Q: An exposed phenylalanine on one of the target's helices stands out at this site. The target is adenosylcobinamide kinase from Spirochaetota, and the binder is a 65-residue minibinder.

Target sequence: MKVLITGGIKSGKSSYALKIAGGFQGDKTFIATATAFDEEMKRRIEIHREERDPGFRTVEEPLYIQKAKGTNIVLDCLTMWMNNLFFNGIEDQWKEILTFFLNNLPENAVIVTNEVGLGNIPPDRISRKYNEYLAAANKLTAGKVDRVIMMISGIPLIVKDRKE

Starting binder sequence: GIDELLKYFEEFVEKTNKYMAKQNMRNYFENMPDEEVKKILRELLKRTKSPDLKEVIEEVLKELN

This is the structural model for those sequences.
Amino acid sequence: MKVLITGGIKSGKSSYALKIAGGFQGDKTFIATATAFDEEMKRRIEIHREERDPGFRTVEEPLYIQKAKGTNIVLDCLTMWMNNLFFNGIEDQWKEILTFFLNNLPENAVIVTNEVGLGNIPPDRISRKYNEYLAAANKLTAGKVDRVIMMISGIPLIVKDRKE
Amino acid sequence: GIDELLKYFEEFVEKTNKYMAKQNMRNYFENMPDEEVKKILRELLKRTKSPDLKEVIEEVLKELN
Repeated sequence: MKVLITGGIKSGKSSYALKIAGGFQGDKTFIATATAFDEEMKRRIEIHREERDPGFRTVEEPLYIQKAKGTNIVLDCLTMWMNNLFFNGIEDQWKEILTFFLNNLPENAVIVTNEVGLGNIPPDRISRKYNEYLAAANKLTAGKVDRVIMMISGIPLIVKDRKE
Repeated sequence: GIDELLKYFEEFVEKTNKYMAKQNMRNYFENMPDEEVKKILRELLKRTKSPDLKEVIEEVLKELN
């Protein structure tokens, strides 16, 4: 089962991703795209996720997500991943990196992102470019997964479902 | 630590802008309890010499009440 979870900030995306991945059999790799900088901050960012689901192992990969391997994966998240690409001046590599990642997904994968286009249009060109790239990444990912779920105020809405 | 996090957010706003920096900060802390986020942001606010980051932090703190 390959799943994309989208929605707004604080919509429950990450918690629901862990709920879905908790049903996977075997070891789980959590691909974290936010850099923790030290062990204390790492604990605060990822508090209790690994401790609630035995078999989770966290890999910090802010840029080259295609390098992270696992039998079952959770990617949290494309939103921060795209921020990291812009921060490092490699945002134009997004499609090559993501295409490789999506073509090599294990059978069970959960990918977390933010929905784009429900808010105000950003005032500047860089922010509009970011939204354009993230929207394109979300569309590419949605085409490669079996299920797309939009989180609305903590409630999951299935917007794409492939019969098994 | 806090010093590396401060440098990260200061560099992010400098390389981008306040609008993207606010979005980045909200997403960075999305899954952390609000009281923990407030503590970290207050510490960053005391330390930052970036007027742009100060404004971003103050805006995010207002959203957390």

How do the two fit together?

A: That residue is target Phe87, and the binder's first helix lies against it and target Phe37. The second helix reaches target Met80 and Tyr130, while the third meets target Lys10 and Arg44. All structures and outcomes here are computed rather than measured, with each effect coming from a comparison of predicted interfaces. Each step makes one change to the parent, meaning the best design so far.

Q: What does Asn27→Phe do in the binder's second helix?

A: Asn27 rests on target Met80 and hydrogen-bonds to target Asn114. The change is predicted to be harmless but no improvement, so the parent stays. The ring touches target Ile9, Thr79, Met80 and Asn114, and this wider packing may just offset the lost hydrogen bond.

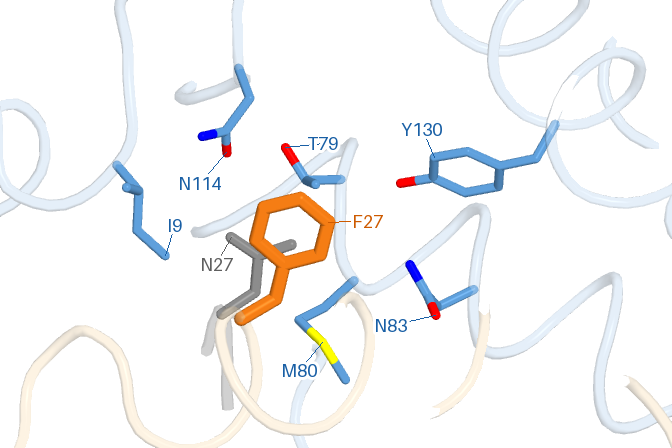
Asn27→Phe is shown with the old side chain in gray, the new one in orange, and target residues including Ile9, Thr79, Met80 and Asn114 in blue. These views use one predicted model apiece and draw its polar contacts as dashes; only those that persist from model to model count as bonds in the text.

Q: And Asn17→Ser, in the loop between the first two helices?

A: Asn17 hydrogen-bonds to target Asp124. Computed binding goes up, and this design becomes the parent. Serine bonds to target Ser127 instead, while binder Tyr19 leaves target Pro123 and gains a hydrogen bond to target Asn131. The shorter side chain may let the start of the second helix settle more favorably.

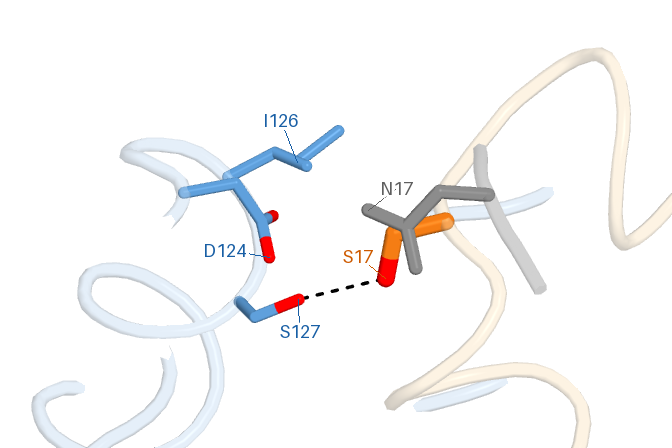
Asn17→Ser is shown beside target Asp124, Ile126 and Ser127.

Q: How does Tyr28→Leu fare in the second helix?

A: Tyr28 hydrogen-bonds to the backbone of target Thr35 and lies against that residue, Phe37 and Met41. The variant ranks about level with the parent and is not kept. Leucine contacts target Phe37, Ile45 and Met80, so nonpolar packing seems able to make up for the missing bond.

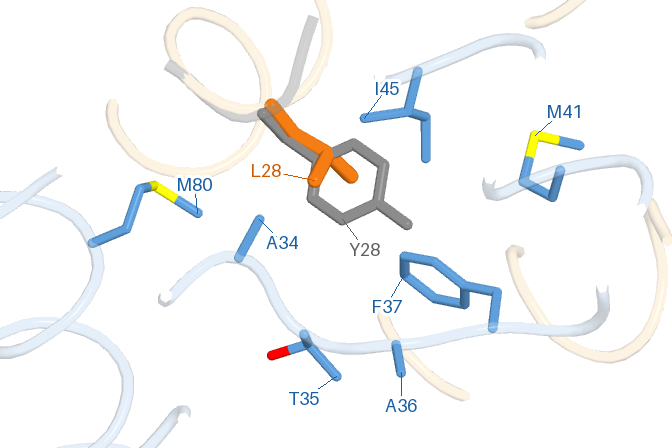
Tyr28→Leu appears among target Thr35, Phe37, Met41, Ile45 and Met80.

Q: What about Tyr8→Leu in the first helix?

A: Tyr8 touches both Phe37 and Phe87 on the target. Computed binding goes down sharply. Leucine reaches only Phe37, and binder Asn27 and Tyr28 lose their hydrogen bonds to the target. The long aromatic side chain probably bridges the phenylalanines in a way leucine cannot.

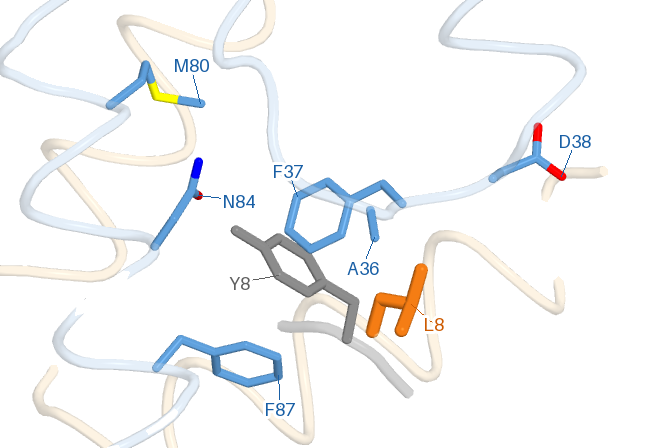
Tyr8→Leu is drawn with target Phe37, Met80, Asn84 and Phe87.

Q: And Tyr8→Gln at the same position?

A: This again replaces the ring lying between target Phe37 and Phe87, and the design ranks far lower. Glutamine keeps only the Phe37 contact, and binder Glu4 comes away from that residue. A flexible polar side chain apparently cannot stand in for the ring either.

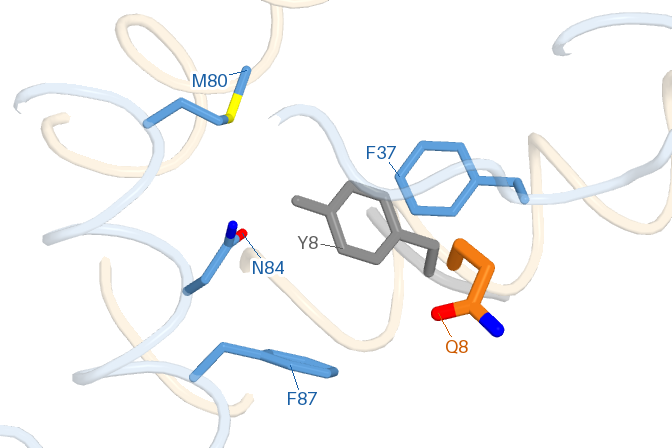
Tyr8→Gln is shown near target Phe37, Met80, Asn84 and Phe87.

Q: A turn along that helix, what happens with Glu11→Tyr?

A: Glu11 leans on target Phe87. The change is expected to hurt a great deal. Tyrosine still touches Phe87, but binder Tyr19 shifts from target Asn131 toward Asn120 and Pro123, and binder Asn24 loses its hydrogen bond to target Asn83. The new ring may alter how the binder sits as a whole.

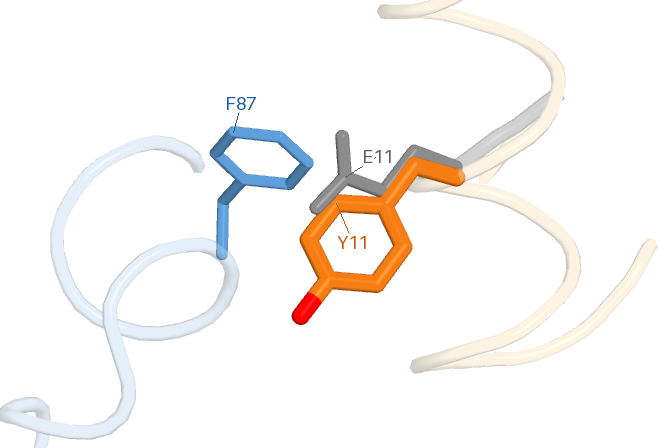
Glu11→Tyr is drawn against target Phe87.

Q: In the third helix, how does Asp34→Tyr compare?

A: Asp34 forms a salt bridge with target Lys10. The variant ranks lower. Tyrosine lies along the lysine but offers no negative charge, which suggests that the charge pairing is worth more here than the packing.

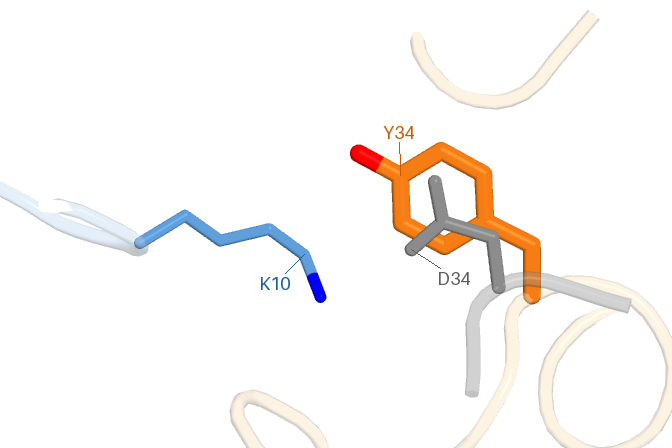
Asp34→Tyr appears next to target Lys10.

Q: Back in the first helix, what does Glu11→Ile do?

A: The parent's glutamate sits against target Phe87, and computed binding goes down when it is replaced. Isoleucine keeps that contact, yet binder Tyr19 again loses target Asn131. The local contacts do not explain the preference for glutamate, though both replacements come with this more distant shift.

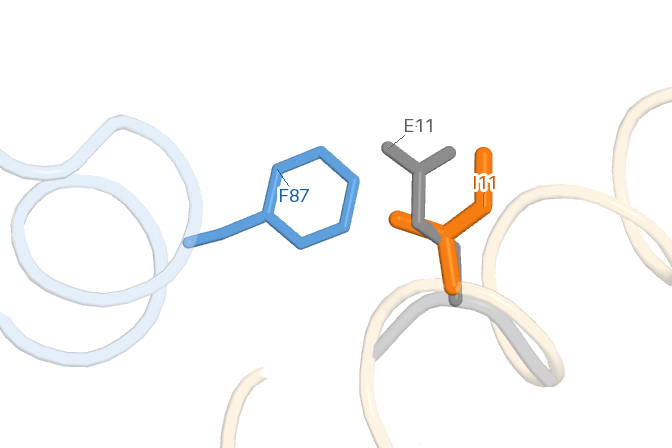
Glu11→Ile is shown beside target Phe87.

Q: What about Asn31→Leu, in the loop after the second helix?

A: Asn31 makes a hydrogen bond with target Ser14. This step is predicted to be harmful. Leucine still touches the serine but cannot bond to its hydroxyl, so the likely cost is leaving a polar group facing a nonpolar one.

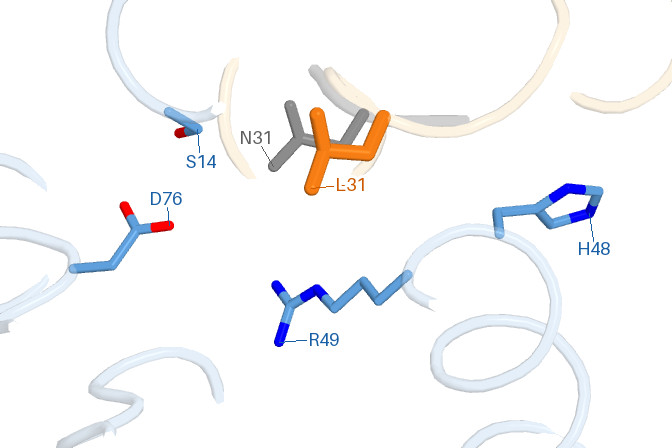
Asn31→Leu is drawn with target Ser14, His48, Arg49 and Asp76.

Q: And its neighbor, with Glu30→Leu?

A: Glu30 touches target Ile9, hydrogen-bonds to the backbone of target Lys10 and forms a salt bridge with target Lys13. The design ranks lower. Leucine only grazes target Ile9, Lys10 and Ser14. This patch of backbone groups and lysines probably calls for a carboxylate.

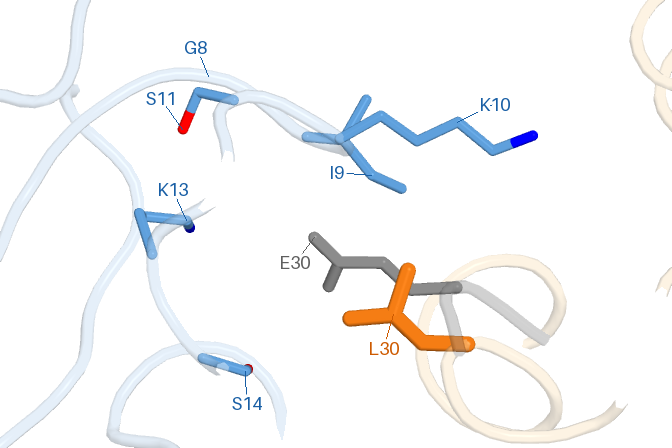
Glu30→Leu appears by target Ile9, Lys10, Lys13 and Ser14.

Q: How does Phe12→Trp turn out in the first helix?

A: Phe12 lies against target Asn83 and Phe87. Computed binding goes down by a large margin. Tryptophan touches the same residues, but binder Ser17 switches from target Ser127 to Asp124, and binder Tyr19 loses target Asn131. The larger ring may fit only by displacing the adjoining loop.

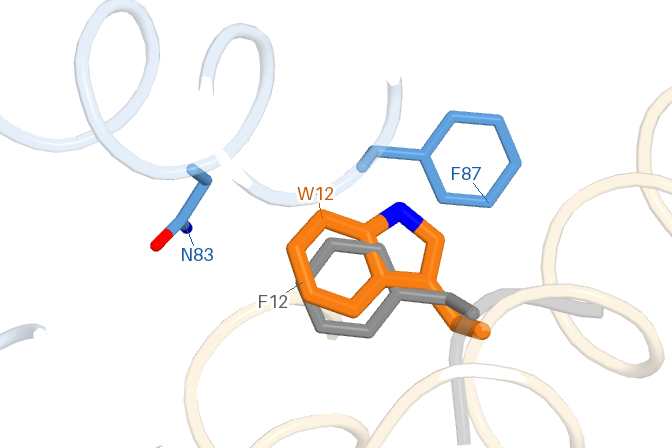
Phe12→Trp is shown with target Asn83 and Phe87.

Q: What does Met20→Trp do in the second helix?

A: Met20 nestles among target Phe86, Ile126, Ser127 and Tyr130. The change is expected to hurt. Tryptophan keeps those neighbors and adds a hydrogen bond to target Asn83, while binder Tyr19 parts from target Asn131. Flexible methionine probably fills this space with less disturbance, so extra local contacts need not mean a better interface.

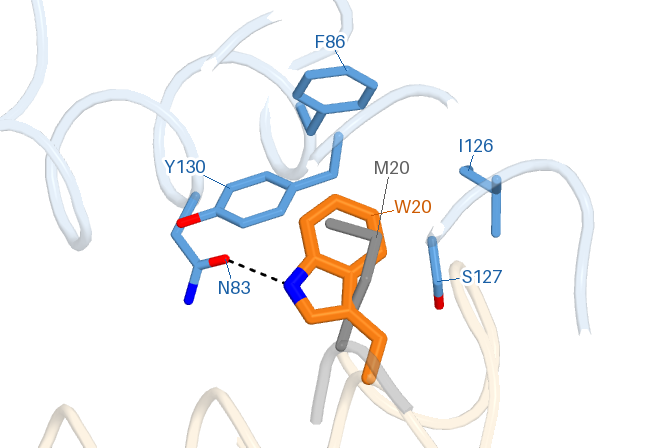
Met20→Trp appears among target Asn83, Phe86, Ile126, Ser127 and Tyr130.

Q: And Lys15→Asn, toward the end of the first helix?

A: Lys15 rests against target Phe87. The variant ranks below the parent. Asparagine merely brushes target Phe87 and Ile126, binder Met20 loses target Ile126, and binder Tyr19 loses target Asn131. Lysine's long carbon chain likely covers the ring in a way the short amide cannot.

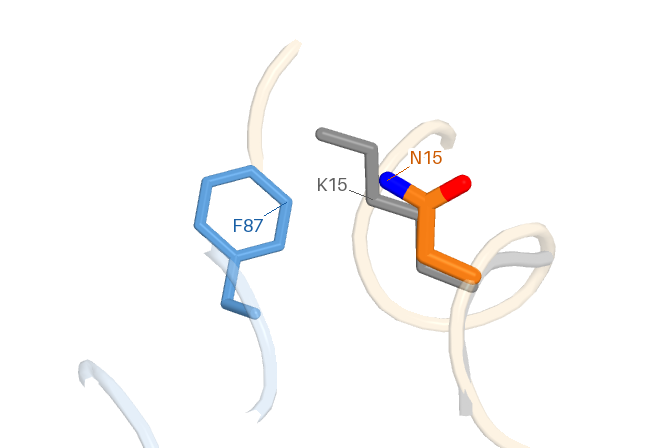
Lys15→Asn is drawn next to target Phe87.

Q: What is the effect of Phe12→Asn?

A: It removes the ring that meets target Asn83 and Phe87, and computed binding goes down. Asparagine hydrogen-bonds to Asn83 and still touches Phe87, but binder Tyr8 loses Phe87 and binder Asn24 loses its own bond to Asn83. Together with the tryptophan result, this suggests a preference for a nonpolar ring of phenylalanine's size.

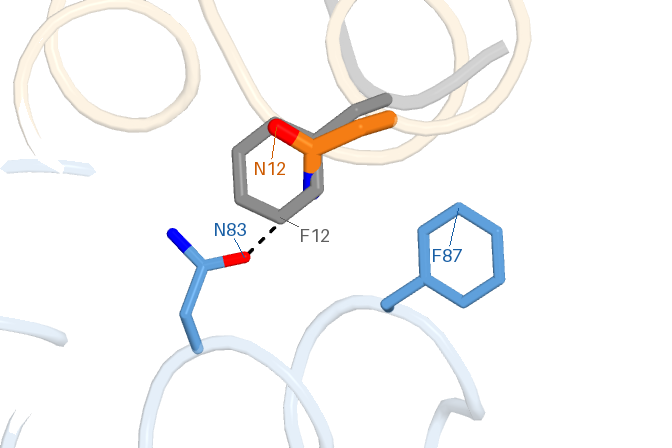
Phe12→Asn is shown beside target Asn83 and Phe87.

Q: How does Asn27→Val compare in the second helix?

A: In the parent, Asn27 touches target Ile9 and Met80 and hydrogen-bonds to target Asn114. The change is predicted to be helpful, and it joins Ser17 in the new parent. Valine gives up the bond and sits against target Thr79 and Met80. A compact nonpolar group may suit this spot, whereas phenylalanine's bulk may cancel the benefit of similar packing.

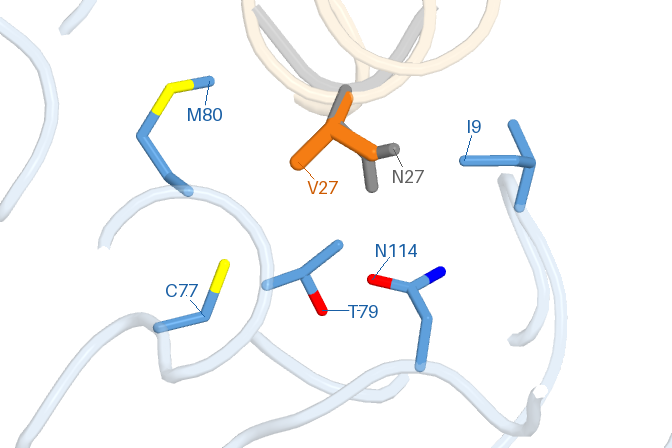
Asn27→Val is drawn with target Ile9, Cys77, Thr79, Met80 and Asn114.

Q: What about Thr16→Val, where the first helix ends?

A: Thr16 has only a glancing contact with target Ile126. The design ranks lower. Valine gains contact with target Phe87, but the hydrogen bonds from binder Tyr19 to target Asn131 and from binder Asn24 to target Asn83 disappear. Since the side chains are similar in size, threonine's hydroxyl may help position the following loop.

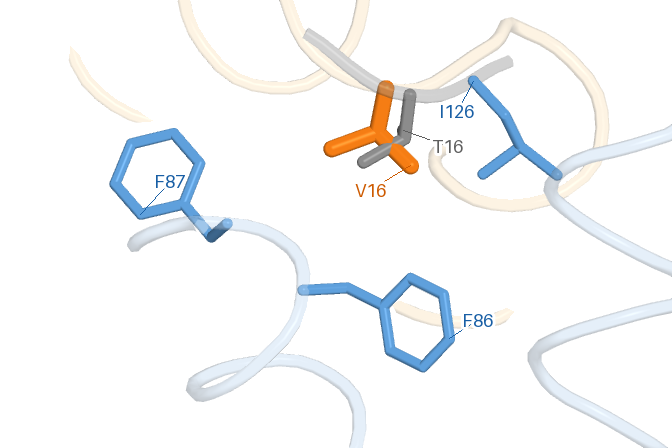
Thr16→Val appears near target Phe86, Phe87 and Ile126.

Q: In that loop, what does Ser17→Arg do?

A: Ser17 hydrogen-bonds to target Ser127. Replacing it is predicted to be harmful. Arginine lies against target Asp124 without forming a salt bridge, binder Tyr19 loses target Asn131, and binder Met20 loses target Ile126. With asparagine also ranking below serine, this position seems to suit a small side chain.

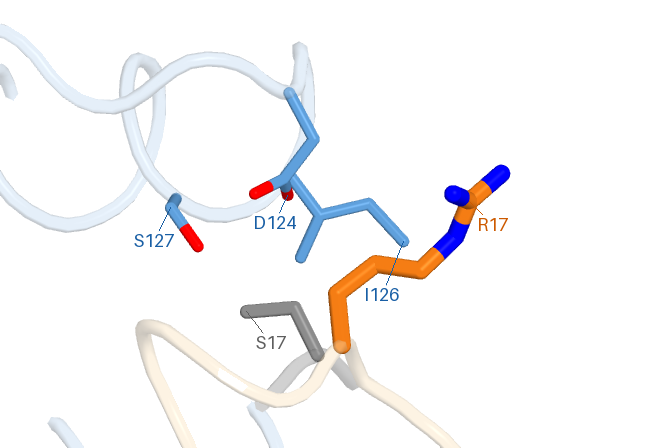
Ser17→Arg is shown with target Asp124, Ile126 and Ser127.

Q: And Tyr8→Val in the first helix?

A: Tyr8 still spans target Phe37 and Phe87 in this parent. Computed binding goes down. Valine touches only Phe37, and a new contact between binder Gln23 and target Tyr130 does not make up the difference. Leucine, glutamine and valine all miss Phe87, which supports a bridging role for tyrosine.

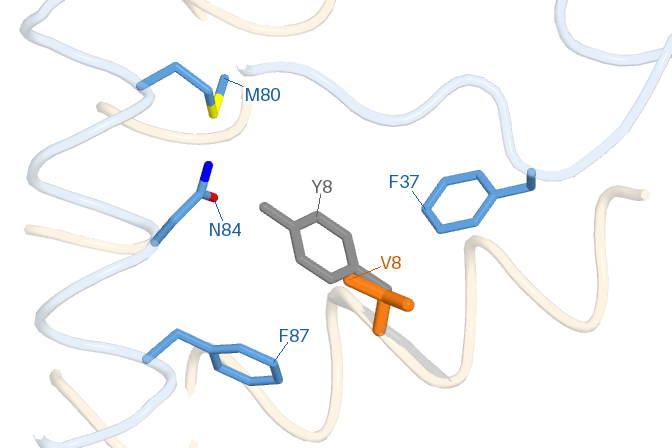
Tyr8→Val is drawn among target Phe37, Met80, Asn84 and Phe87.

Q: Which design ranks highest overall?

A: The one carrying Asn17→Ser and Asn27→Val. It ranks far higher than the start, and its interface is predicted with confidence.

Final binder sequence: GIDELLKYFEEFVEKTSKYMAKQNMRVYFENMPDEEVKKILRELLKRTKSPDLKEVIEEVLKELN

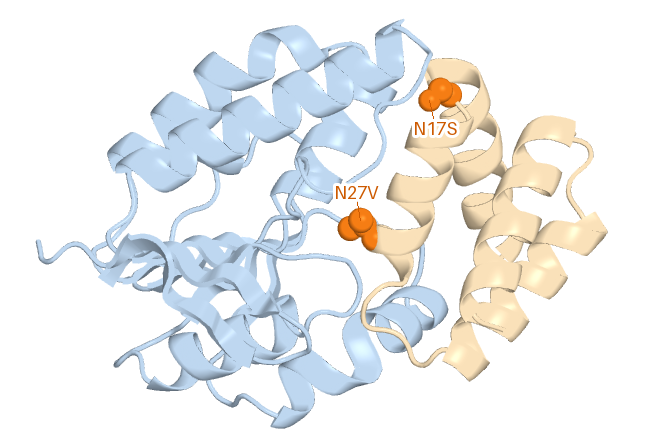
The whole final complex is shown with the target in pale blue, the binder in pale orange, and the changed side chains, Ser17 and Val27, as orange spheres.

Q: So what does this target want from a binder?

A: The predictions favor a first helix that covers target Phe37 and Phe87, with binder Tyr8 spanning them and binder Glu11, Phe12 and Lys15 around Phe87. They favor Thr16 and a small hydrogen-bonding Ser17 at the binder's turn, flexible Met20 against target Phe86, Ile126 and Tyr130, and compact, nonpolar Val27 against target Thr79 and Met80. Binder position 28 accepts either tyrosine or leucine.

On the polar side, they favor acidic Glu30 and Asp34 on the binder, paired with target Lys13 and Lys10 respectively, and binder Asn31 bonded to target Ser14.

They argue against trading those polar partners for hydrophobic ones, removing the rings at binder positions 8 and 12, shortening Lys15, or adding bulk at 11, 12, 17 and 20. Many lower-ranking variants also lose the bond from binder Tyr19 to target Asn131, so a change is best judged by what it does across the whole predicted interface.